Client: This site mixes greasy side chains and exposed backbone with a run of acidic residues, all of which must give up some water to accept a partner. What chemistry suits it? The target is a Magnetospirillum protein containing a HicB-like antitoxin domain, and the binder is a nanobody.

Target sequence: MERSYFAVVEASASGDIGVWFPDFSGCVTAGGSYSEALLNAREALQFHVDGMVEDGEAIPEPTPFENLPADRGHLAVALVSVSLQSRSKRINITMDEALLALIEARTNNVSGFLAEAARDRLASLR

Starting nanobody: QVQLVESGGGLVQAGGSLRLSCAASGSISNYYSMGWYRQAPGKQRELVAAISKGGFTKYADSVKGRFTLSRDNAKNTVYLQMNSLKPEDTAVYYCNVKSRRSYWGQGTQVTVSS

Consultant: All structures and outcomes here are computed, with no measured affinity behind them. Numbering is sequential along each chain, not by an antibody scheme. Each candidate is made from, and compared with, the template, meaning the best design so far.

Client: What comes of Ser52Ala in CDR2 with Lys98Arg in CDR3?

Consultant: Predicted affinity rises, and this becomes the template. Ala52 rests against target Val28 and Thr29 as serine did, perhaps sparing the cost of burying a hydroxyl. Arg98 keeps lysine's contact with target His48 but leaves Gly26. Neither substitution can take sole credit.

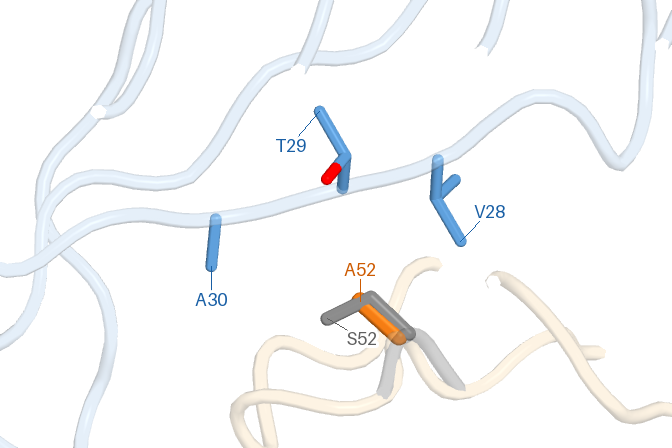
Ser52Ala, with the old side chain gray, the new one orange and target Val28, Thr29 and Ala30 blue. Throughout, dashed lines are the polar contacts of just the one model drawn; the text follows the consensus of the predictions, so the two can differ.

Client: And Gly54Gln in CDR2?

Consultant: It comes out ahead in the prediction and is carried forward. Glycine only grazed the target, whereas glutamine lies against target Ala30 and hydrogen-bonds to its backbone and to Thr29. The added polar reach probably explains the gain.

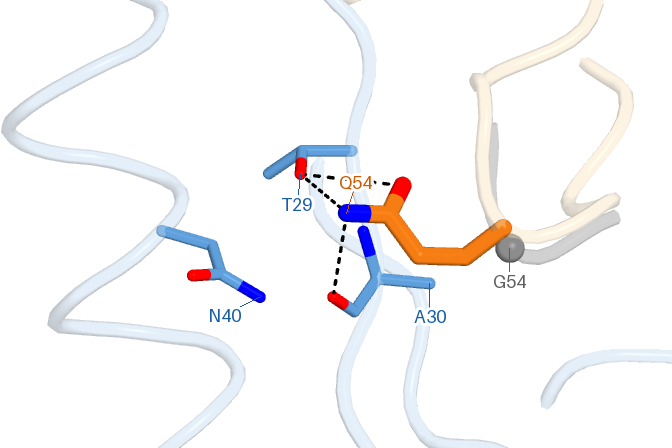
Gly54Gln beside target Thr29, Ala30 and Asn40.

Client: How about Tyr32Asp in CDR1 with Ala52Leu?

Consultant: The pair ranks far worse. Tyrosine touched target Cys27, Ala44 and Phe47 and hydrogen-bonded to His48; aspartate scarcely reaches Phe47. Leucine keeps alanine's partners, but binder Gln54 loses its hydrogen bonds. Repulsion from the acidic helix, crowding by leucine, or both could be responsible.

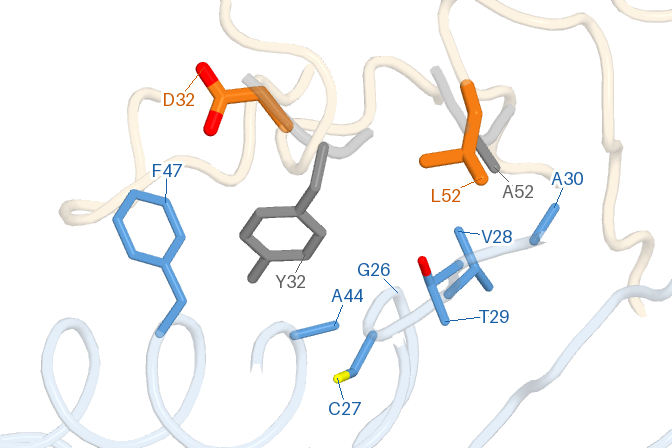
Tyr32Asp and Ala52Leu with target Val28, Thr29, Ala44 and Phe47.

Client: What about Phe56Leu in CDR2 with Arg98Asn?

Consultant: Predicted binding is greatly reduced. The template's Phe56 covers target Glu10, Ser12, Gly18, Trp20 and Val28, and its Arg98 meets target His48. This candidate cannot be placed reliably, so its contacts offer no explanation.

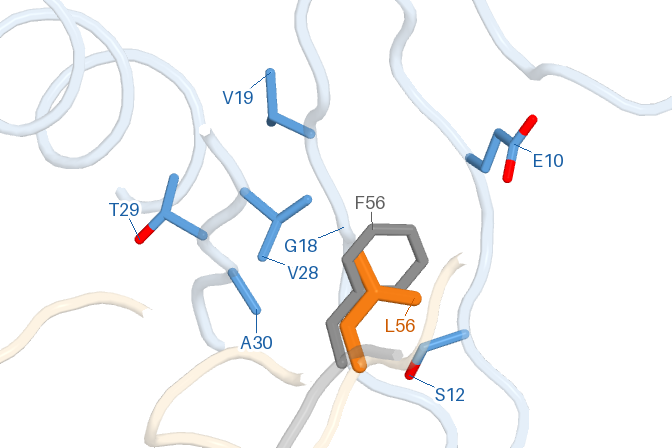
Phe56Leu near target Glu10, Ser12, Gly18 and Val28.

Client: Does Ser33Thr in CDR1 change anything?

Consultant: Predicted binding is essentially unchanged, so serine stays. Either hydroxyl hydrogen-bonds to the backbone of target Gly26. Threonine also touches target Val28, but binder Ala50 loses that contact, possibly an even trade.

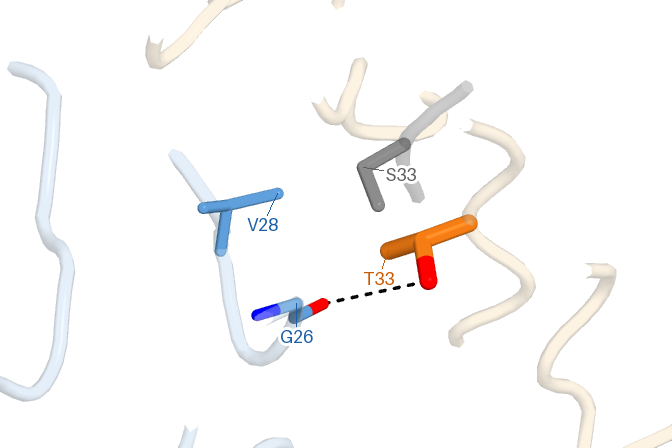
Ser33Thr beside target Gly26 and Val28.

Client: And Ser33Gly with Arg101Tyr in CDR3?

Consultant: That candidate comes out behind in the prediction. Glycine gives up the bond to target Gly26, and tyrosine only brushes target Glu54, where arginine formed a salt bridge. Either polar loss may matter.

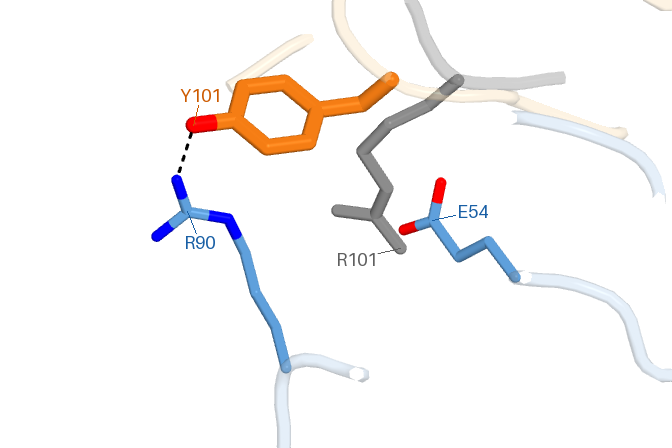
Arg101Tyr with target Glu54 and Arg90.

Client: How does Tyr32Gln with Gln54Asp fare?

Consultant: Predicted affinity falls steeply. Of tyrosine's target partners, Gln32 retains only Phe47, while Asp54 preserves the hydrogen bonds to target Thr29 and Ala30. Burying a carboxylate against an acidic target may be costly, though this pair alone cannot assign blame.

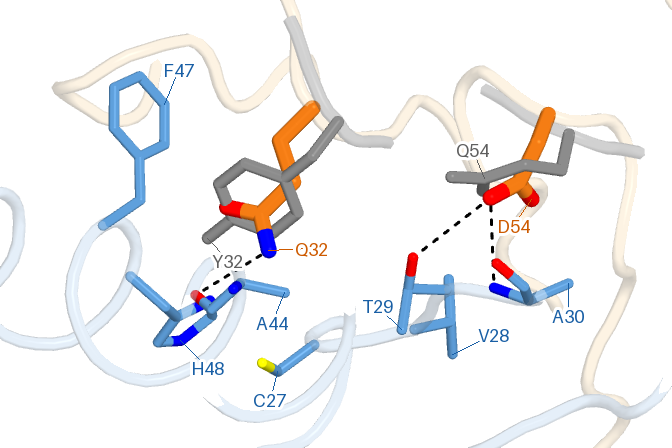
Tyr32Gln and Gln54Asp with target Thr29, Ala30, Phe47 and His48.

Client: What if Ser33Thr comes with Ser102Gly in CDR3?

Consultant: It ranks about level, and the template stands. This time Thr33 lacks serine's bond to target Gly26, while the Gly102 backbone bonds to target Asp55, which Ser102 hardly reached. Binder Arg98 also gains hydrogen bonds to target His48, so the changes may cancel.

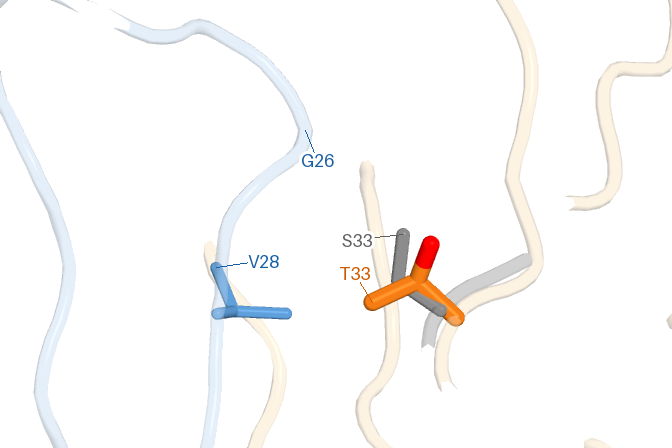
Ser33Thr near target Gly26 and Val28, with the old binder overlaid on the new pose.

Client: What does Tyr32Arg do?

Consultant: Predicted affinity holds about steady, and the template is kept. Arginine retains just Phe47 among tyrosine's target partners, while CDR3 gains contacts with target Asp55. An aromatic ring seems dispensable here.

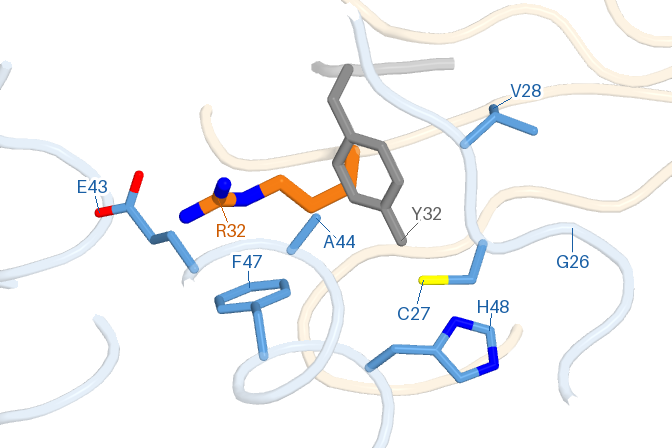
Tyr32Arg facing target Glu43, Ala44, Phe47 and His48.

Client: And Tyr32Thr with Phe56Ala?

Consultant: Together they are expected to reduce affinity sharply. Threonine still meets target Ala44 and Phe47 but loses His48. Alanine merely skims the strands that phenylalanine covered, losing target Glu10 and Trp20. That vacated surface is a plausible cause.

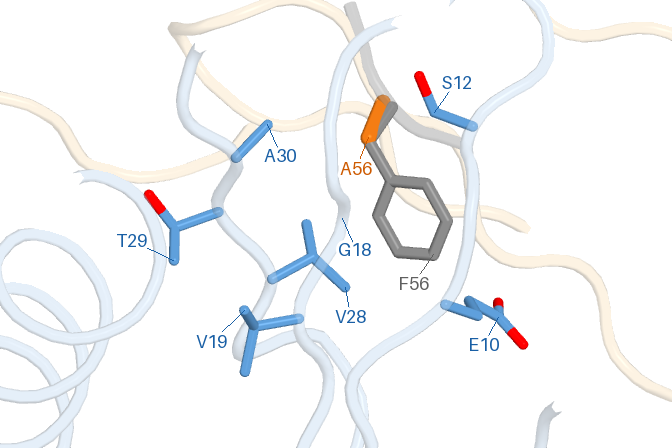
Phe56Ala over target Glu10, Ser12, Gly18 and Val28.

Client: What about Phe56Thr alone?

Consultant: It ranks far worse, which isolates this position's importance. Threonine makes only glancing contacts and misses target Trp20. Binder Lys58 picks up target Val28 without making up the loss. The lack of a side chain at target Gly18 probably leaves a shallow space that a flat ring fills well.

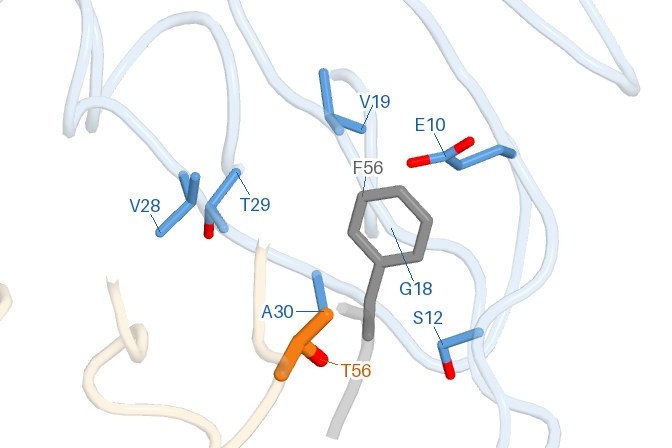
Phe56Thr with target Ser12, Gly18, Val28 and Ala30.

Client: How do Gln54Ala and Phe56Met do together?

Consultant: They come out far behind in the prediction. Alanine forfeits the hydrogen bonds to target Thr29 and Ala30. Methionine reaches target Glu10, Gly18 and Trp20 but drops Ser12 and Val28. A flexible chain may replace a ring poorly, though both substitutions could contribute.

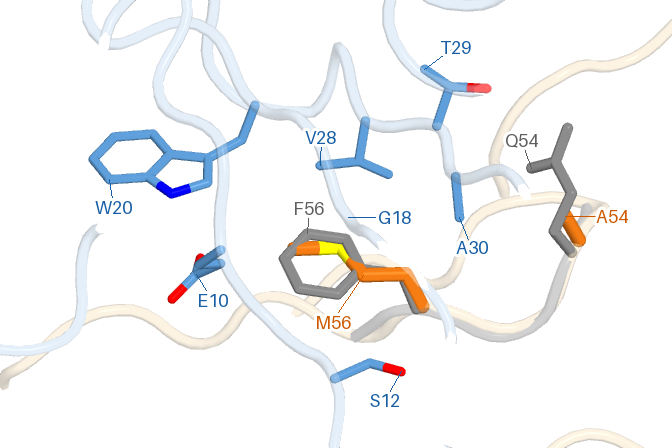
Phe56Met and Gln54Ala with target Gly18, Trp20, Thr29 and Ala30.

Client: And Tyr32Phe with Phe56Val?

Consultant: Predicted affinity falls a long way, and the nanobody shifts on the target. Without the hydroxyl, Phe32 loses the bond to target His48 and sits against Glu43, Ala44 and Phe47. Valine meets only target Ser12 and Ala30, again consistent with a need for the ring at binder position 56.

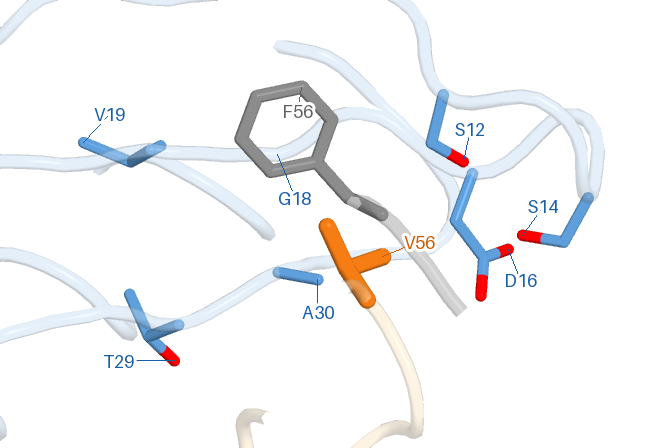
Phe56Val near target Ser12, Gly18 and Ala30.

Client: What does Tyr32Gln do by itself?

Consultant: Predicted binding is about the same, so it is not adopted. Glutamine keeps only target Phe47, while binder Arg98 now hydrogen-bonds to target His48. This points to Gln54Asp, alone or in combination, as the liability in the earlier pair.

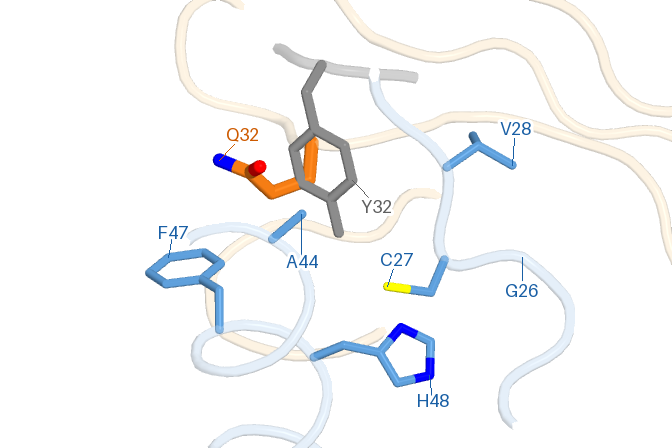
Tyr32Gln beside target Ala44, Phe47 and His48.

Client: How about Asn30Ser with Tyr32Arg, both in CDR1?

Consultant: Predicted binding is improved, and both enter the template. Arg32 gives up tyrosine's bond to target His48 but lies along Ala44 and Phe47 and forms a salt bridge with Glu43. Its long stem and charged tip seem suited to this partly greasy, partly acidic helix. Tyr32Arg alone was neutral, so Asn30Ser appears to contribute. The contacts do not show how, since neither asparagine nor serine there steadily touches the target.

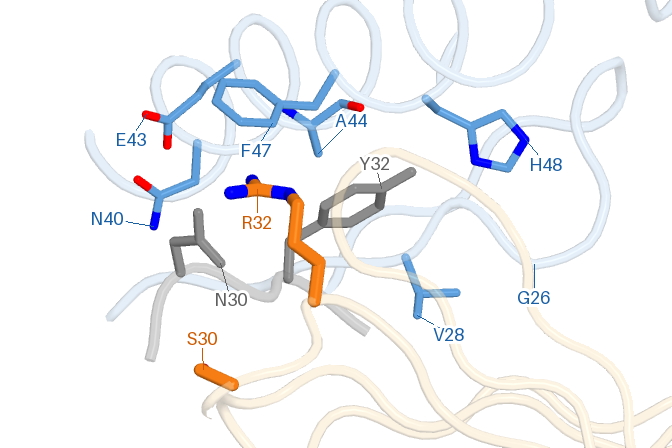
Tyr32Arg and Asn30Ser with target Glu43, Ala44 and Phe47.

Client: What happens with Lys58Leu in CDR2?

Consultant: The ranking hardly moves, and lysine stays. Leucine keeps the contact with target Trp20 and adds Val28. Lost hydrogen bonds, from binder Tyr37 to target Ser25 and from binder Ser102 to target Asp55, may offset that.

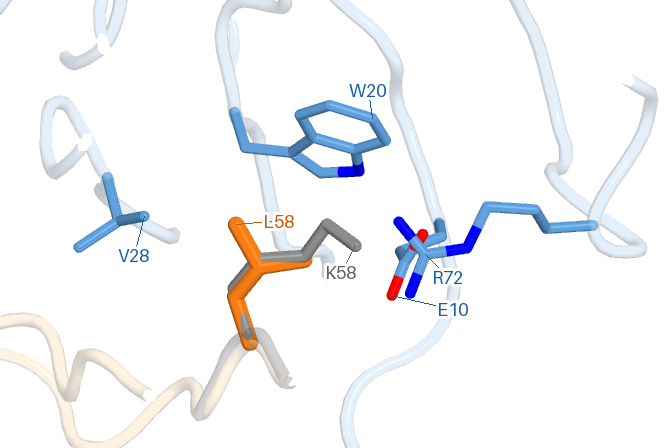
Lys58Leu near target Trp20 and Val28, with the old binder overlaid on the new pose.

Client: And Lys58His with Ser102Gly?

Consultant: Expected affinity is little changed, so neither is kept. Histidine leans on target Trp20 as lysine did. Gly102 loses the backbone bond to target Asp55, apparently at little net cost.

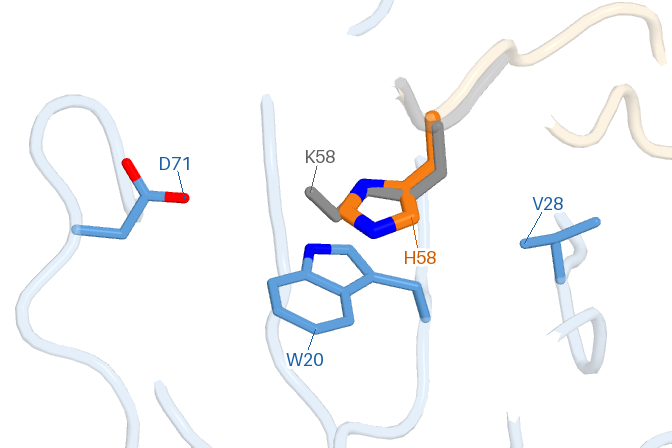
Lys58His with target Trp20, Val28 and Asp71.

Client: Which design is best overall?

Consultant: The one carrying Asn30Ser, Tyr32Arg, Ser52Ala, Gly54Gln and Lys98Arg. It ranks far better than the start, with a confidently predicted interface.

Its sequence: QVQLVESGGGLVQAGGSLRLSCAASGSISSYRSMGWYRQAPGKQRELVAAIAKQGFTKYADSVKGRFTLSRDNAKNTVYLQMNSLKPEDTAVYYCNVRSRRSYWGQGTQVTVSS

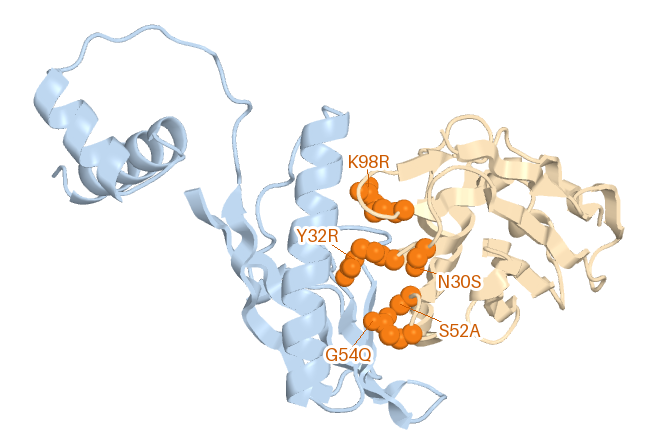
The final complex, target pale blue and binder pale orange, with side chains that differ from the start as orange spheres.

Client: So what does this target want from a binder?

Consultant: Most clearly, the predictions favor the broad aromatic ring of Phe56 across target Gly18, Trp20 and Val28. Nearby, they favor neutral, hydrogen-bonding Gln54 against target Thr29 and Ala30, and probably a small residue such as Ala52. Binder Ser33 and framework Tyr37 offer hydroxyls to the target loop at Gly26 and Ser25.

Along the acidic helix, the favored design uses arginines: Arg32 pairs with target Glu43, Arg100 with target Asp50 and Glu54, and Arg101 with target Asp55, while Arg98 hydrogen-bonds to target His48. None is shown to help individually, and binder positions 32, 58 and 102 tolerate some variety.

The predictions argue against trading Phe56 for a smaller or nonaromatic side chain. Less firmly, since the evidence comes from paired substitutions, they disfavor aspartate at binder position 32 or 54, bulk at 52, and removing the Ser33 hydroxyl together with the Arg101 charge.